# Shaping a minibinder for a Trichinella SAM domain-containing protein

Our target is a SAM domain-containing protein from Trichinella.

Target sequence: MNESDSLCALEIAEHRRRILNKPLSHWNHIDLGYWLTSIGFGFCANEICQKLNYTGSVLLTITEEEIMNAGLPISEDLASVLYMEILLLQIYDCEAIMIKTLSNFIES

Starting binder: MTASERELIEWQERFLAEVEARFDSLTEEEQRRIIARLEALRDYIDEYDEDPALRRRLVRRFRRFIRELRQ

A model of the two together, with the target as the first chain:
């Protein structure tokens, strides 16, 4: 668990912060659509963003039950994959905030 | 303790809580990546010189949390 590739974790978080340029709570429909496309779910982005009116604030607290019951035109297997990606997004969003706070503290 | 120090400690706790809530739902591969990220953060903070007491507190918290995840 101490391979050199893991030393890039903070660089990956910094890169993600630059690309997204805002916390998940501030994502609008366009940001969410971009992210959905990046994880291979672009085919249902219109349903999620426009019809269900999801934004980043919804993703912050959404549960597996809510995803399964949303009526998305996807299989149960794909809904599970989407939920897994949402869980990771929630973790990484919180990590990015902590890293930004640490960086601000160090640079001050 | 300053407001900046309190904020950092609070975000560490929030981050660890988010990991804890979701860890068992992740695949083994994703669990390994999360542990590696936690270890990298621990090591990054451990290089920090300007506030040794804060550094020790943050590093100890990560170390304990990682140990608990590995059980």

Every structure and outcome here comes from computational prediction, and none has been measured.

## Helix 1 and the supporting helices

We begin with F15I, which in terms of predicted binding is a large step backward from the starting design, our reference until a mutant beats it. F15, on binder helix 1, rests against the target's C94, E95 and M98. With isoleucine, the binder cannot be placed reliably, perhaps because a branched side chain cannot cover that patch as a flat ring does.

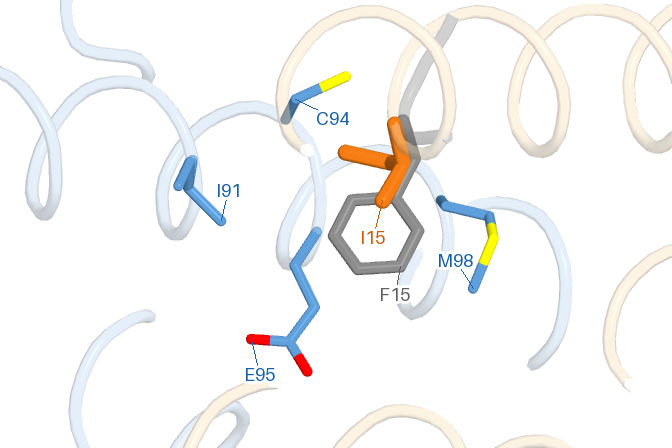
F15I is overlaid on the reference pose beside target I91, C94, E95 and M98, with the old side chain gray, the new orange and target residues blue. Throughout, dashed lines are the polar contacts of just the one model drawn; a bond that most other predictions lack is treated as absent in the text.

With R14A+T27S, the binder is predicted to hold the target less tightly. R14, on helix 1, grazes target C94, and alanine makes no lasting contact. Loop position 27 brushes target M84 either way. Such faint contacts do little to explain the loss.

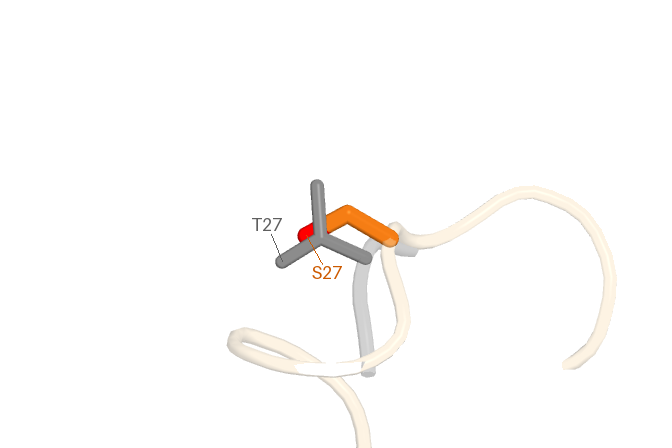
T27S is shown with no target residue near enough to draw.

With E18M+R22K introduced on helix 1, computed affinity falls. E18 touches target C94, while R22 lies along target L87, Q90 and I91 and hydrogen-bonds to Q90. The mutant's placement is uncertain. Lysine may not reproduce arginine's reach and bonding geometry, but either mutation could be responsible.

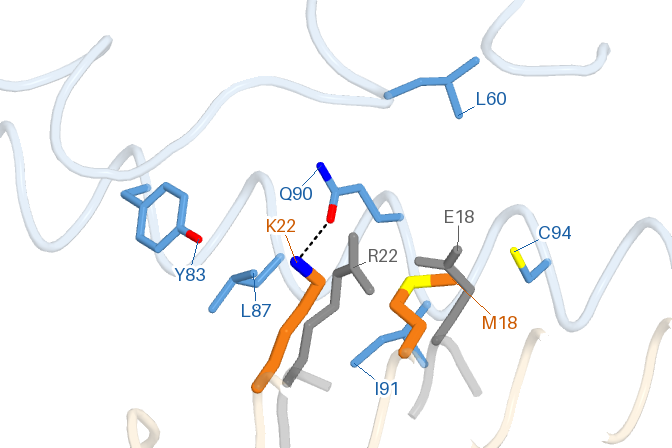
E18M+R22K appears with target L87, Q90, I91 and C94.

With F62S in place, modelled engagement of the target is worse than the reference's. F62 reaches from helix 3 to target M98, and serine yields no dependable pose. A small polar group probably leaves a gap beside that methionine.

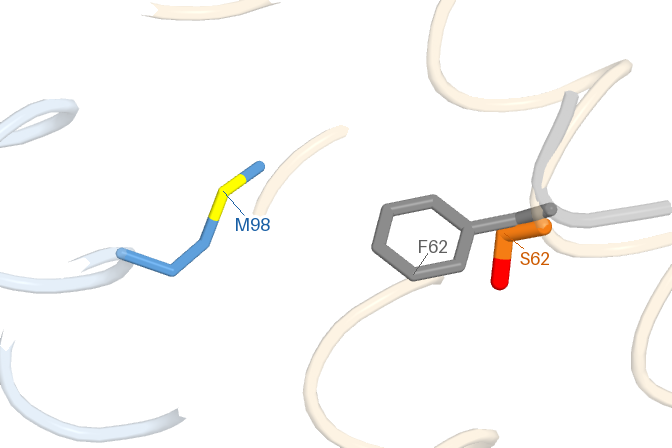
F62S is shown beside target M98.

In the presence of R22Y, predicted binding is greatly diminished, and the binder finds no clear position. Here position 22 changes alone. A rigid ring seems a poor substitute for arginine, whose flexible stem follows target L87 and I91 while it hydrogen-bonds to Q90.

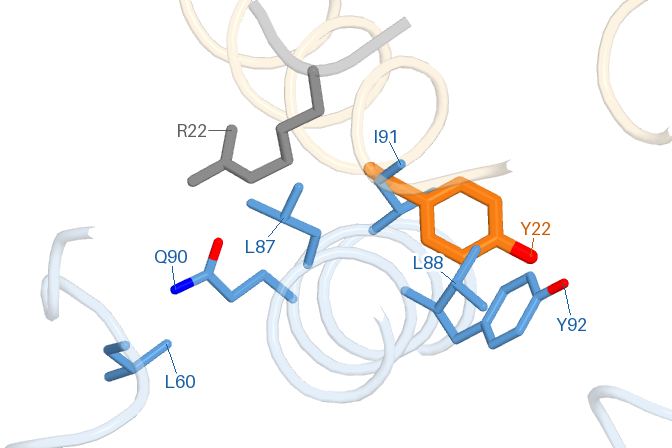
R22Y is overlaid on the reference pose near target L87, Q90 and I91.

Against the reference, I35F is predicted to make a poorer binder. I35, on helix 2, has no persistent target contact, and the mutant's pose is unresolved, so contacts offer no explanation. We keep the starting design.

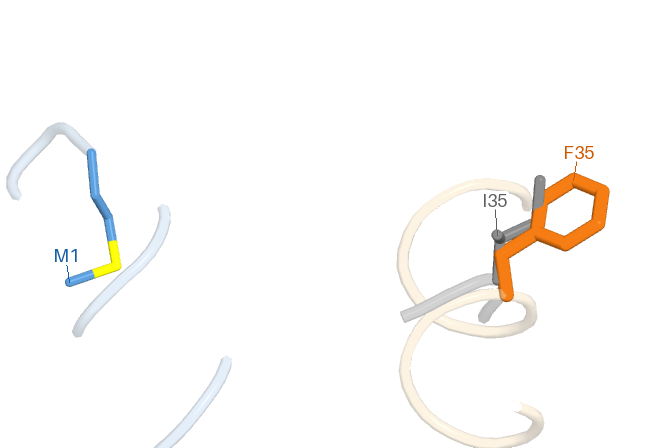
I35F is shown with target M1.

## The helix ends and the face of helix 1

In terms of predicted binding, S25R+Y48N is a large improvement, and it becomes the reference. At the end of helix 1, S25 only skims target M84 and L87, whereas arginine leans on L87 and forms a salt bridge with target E64. On helix 2, Y48 lies against target F105 and I106, while asparagine keeps just a light touch on I106. The new charge pair is a plausible cause, although we cannot separate the two mutations.

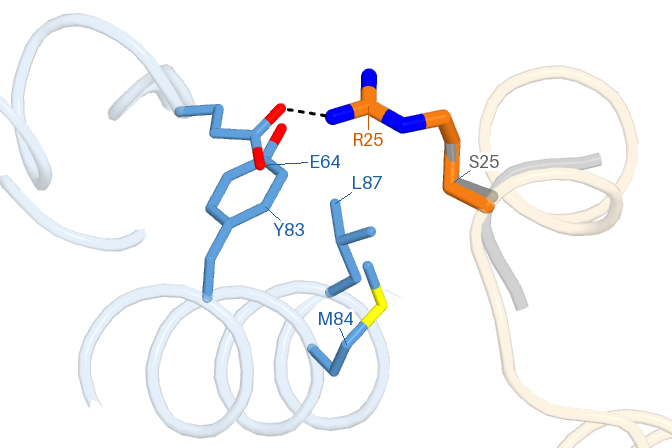
S25R is shown among target E64, Y83, M84 and L87.

With Q12M+R25S, the binder is expected to bind far less tightly. The mutant replaces Q12, which touches target M98, and removes the arginine that pairs with target E64. No reliable pose emerges. That fits a useful role for R25, though Q12M may share the blame.

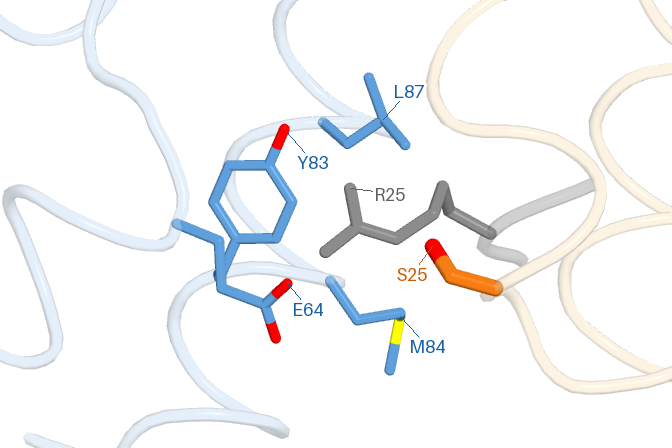
R25S is shown among target E64, Y83, M84 and L87.

With L8M introduced, predicted affinity drops sharply. In the reference, L8 on helix 1 nestles among target M98, T101, L102 and F105. Methionine is also hydrophobic, yet leaves the pose uncertain, suggesting that leucine's compact, branched shape matters here.

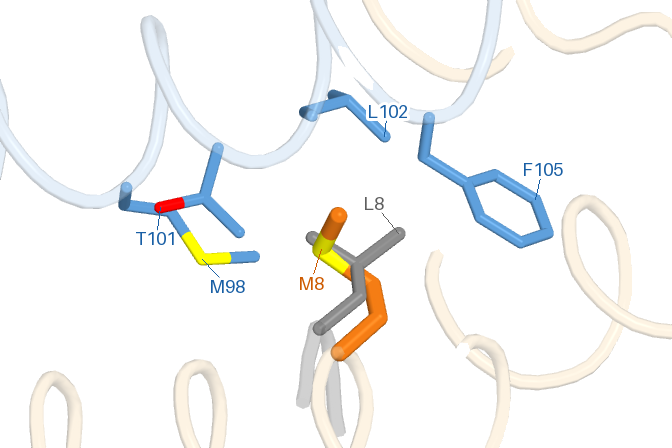
L8M appears with target M98, T101, L102 and F105.

With E18V in place, the target is predicted to be better engaged, so we carry this mutation forward. Glutamate touches target C94, and valine touches both C94 and I91. A small nonpolar side chain probably suits this greasy patch better than a charge does. The gain comes even though binder I34 loses contact with target L88.

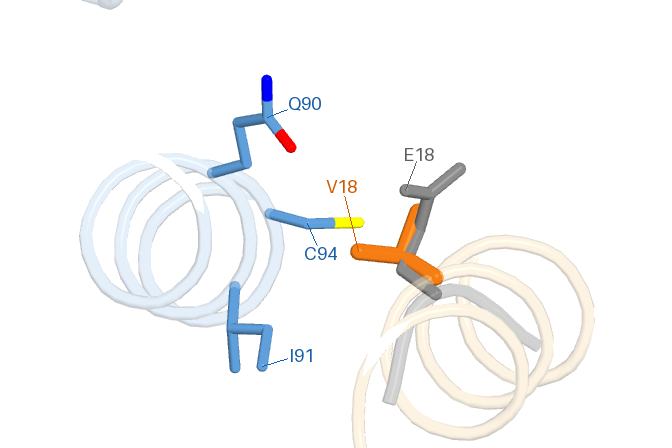
E18V is shown beside target Q90, I91 and C94.

## Helix 2 and the edges of the interface

In the presence of V19I+R22Y+I34Y+L41N, computed binding is much weaker, with no trustworthy pose. In the reference, V19 grazes target I91, R22 bonds to target Q90, and on helix 2, I34 meets target I91 and Y92 while L41 meets I99. R22Y is a suspect, given its effect alone, but added bulk at 34 or polarity at 41 could contribute.

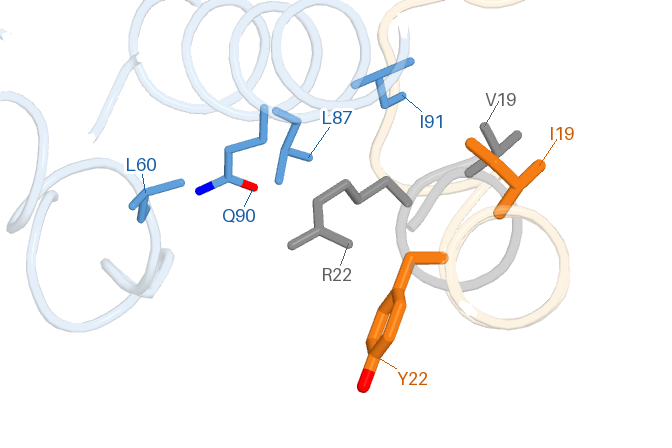
V19I+R22Y is overlaid on the reference pose near target L87, Q90 and I91.

Against the reference, R37V is predicted to make a far poorer binder. R37, on helix 2, lies against target Y92 and forms a salt bridge with E95. Valine still touches E95 but loses both the bridge and Y92, so length and positive charge probably matter. Elsewhere, binder E30 lets go of target M84, and binder F62 picks up target M98.

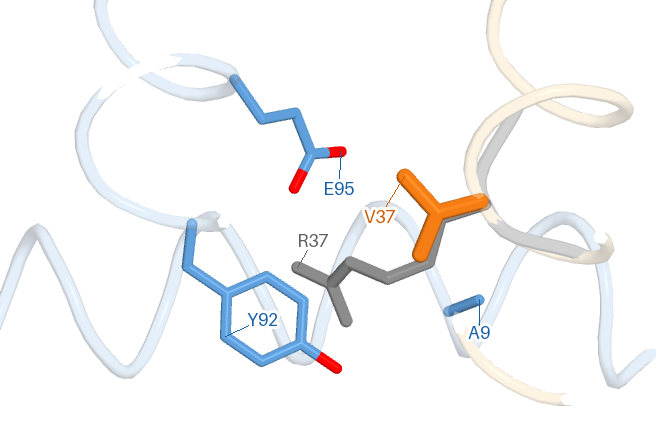
R37V is shown near target A9, Y92 and E95, with the old binder overlaid on the new pose.

For modelled binding, V18P+R22K+R37M+D49P is a long step backward, and the binder's position becomes unclear. The mutations replace the side chains facing target C94, Q90 and E95, along with loop residue D49, which brushes target F105 and I106. Proline at 18 may distort helix 1, and methionine at 37 cannot form a salt bridge, but no single cause is isolated.

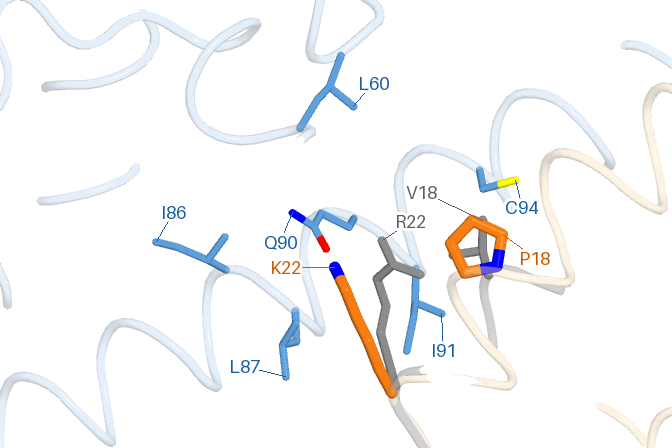
V18P+R22K is overlaid on the reference pose near target L87, Q90, I91 and C94.

With S4D+R25E+R37K+N48R, the binder is predicted to bind less tightly. Positions 4 and 48 still touch target F105 and I106, respectively, and K37 keeps the bridge to target E95. E25 stays against target L87 but loses the bridge to E64, whose like charge may repel it. Binder F15 and I34 also lose target M98 and Y92, respectively, so the cost may be spread out.

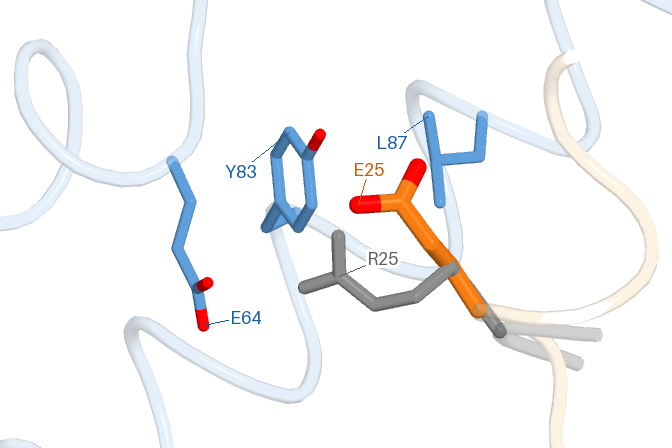
R25E is shown with target E64, Y83 and L87.

With W11A+E30K+L41V+D49V introduced, computed affinity rises, and this mutant becomes the reference. On helix 2, K30 keeps glutamate's contacts with target M84 and L88 and adds a salt bridge to E85. Nearby, binder R33 gains a hydrogen bond to target Y92, and I34 regains target L88.

Other packing thins. A11 keeps target T101 but loses I97, V41 trades target I99 for glancing contacts, and position 49 stays marginal. Binder E7, L8 and L26 also shed contacts. Better charge matching may outweigh these losses, but the credit belongs to the set.

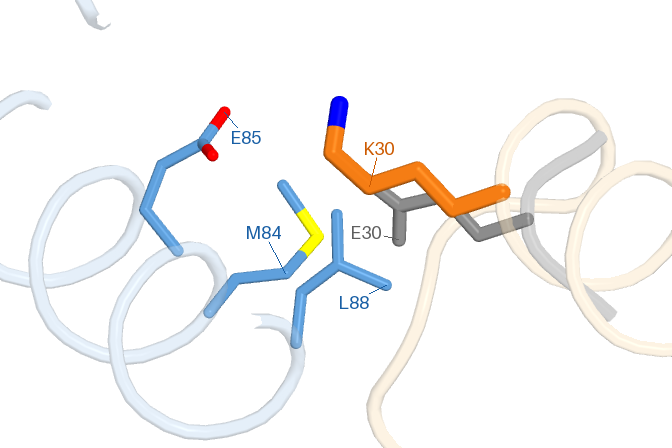
E30K is shown with target M84, E85 and L88.

With S4W+L8M+R25W+L26I in place, predicted engagement is worse than the reference's. W4 still touches target F105, M8 exchanges F105 for target M98, and I26 settles more closely on target M84 and reaches L87. W25 loses the bridge to target E64, while the links from K30 to target E85 and from R33 to target Y92 also vanish. New packing by binder E7, V41 and F62 apparently does not compensate.

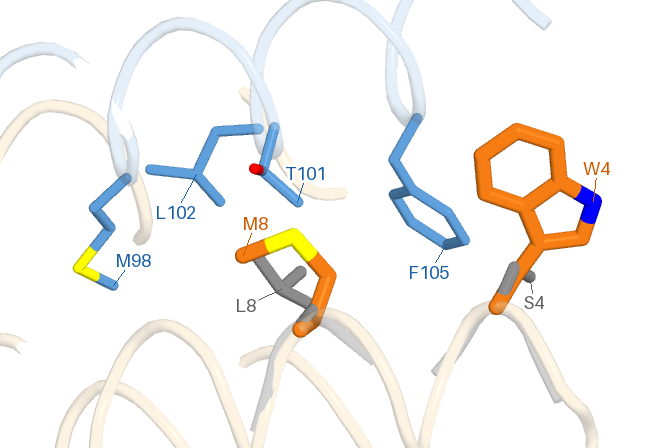
S4W+L8M appears with target M98, T101, L102 and F105.

## The whole interface

The best design carries W11A+E18V+S25R+E30K+L41V+Y48N+D49V. It has a confidently modelled interface and is predicted to bind far better than the start.

Its sequence: MTASERELIEAQERFLAVVEARFDRLTEEKQRRIIARLEAVRDYIDENVEDPALRRRLVRRFRRFIRELRQ

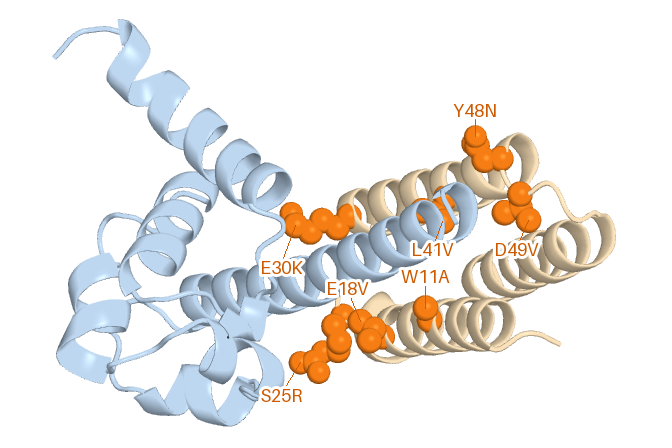
The whole complex is shown with the target pale blue, the binder pale orange and side chains that differ from the start as orange spheres.

So what does this target want? The predictions favor well-fitted hydrophobic side chains along the target stretch from I91 to F105: leucine at binder position 8, phenylalanine at 15 and valine at 18, with F62 and I35 retained in support. They also favor arginine at 22, facing target Q90, and a long, positive side chain at 37, facing target E95. Positive residues at 25 and 30 appear to complement target E64 and E85, although that evidence comes only from combined mutations.

The predictions argue against tyrosine at 22, valine at 37, and even the mild-looking swaps L8M and F15I. More tentatively, they disfavor proline within helix 1 and an acid at 25. Large rings at 11 and 48 seem dispensable in the combinations tried. What they favor overall is a snug nonpolar center, bordered by positive side chains that reach the target's glutamates.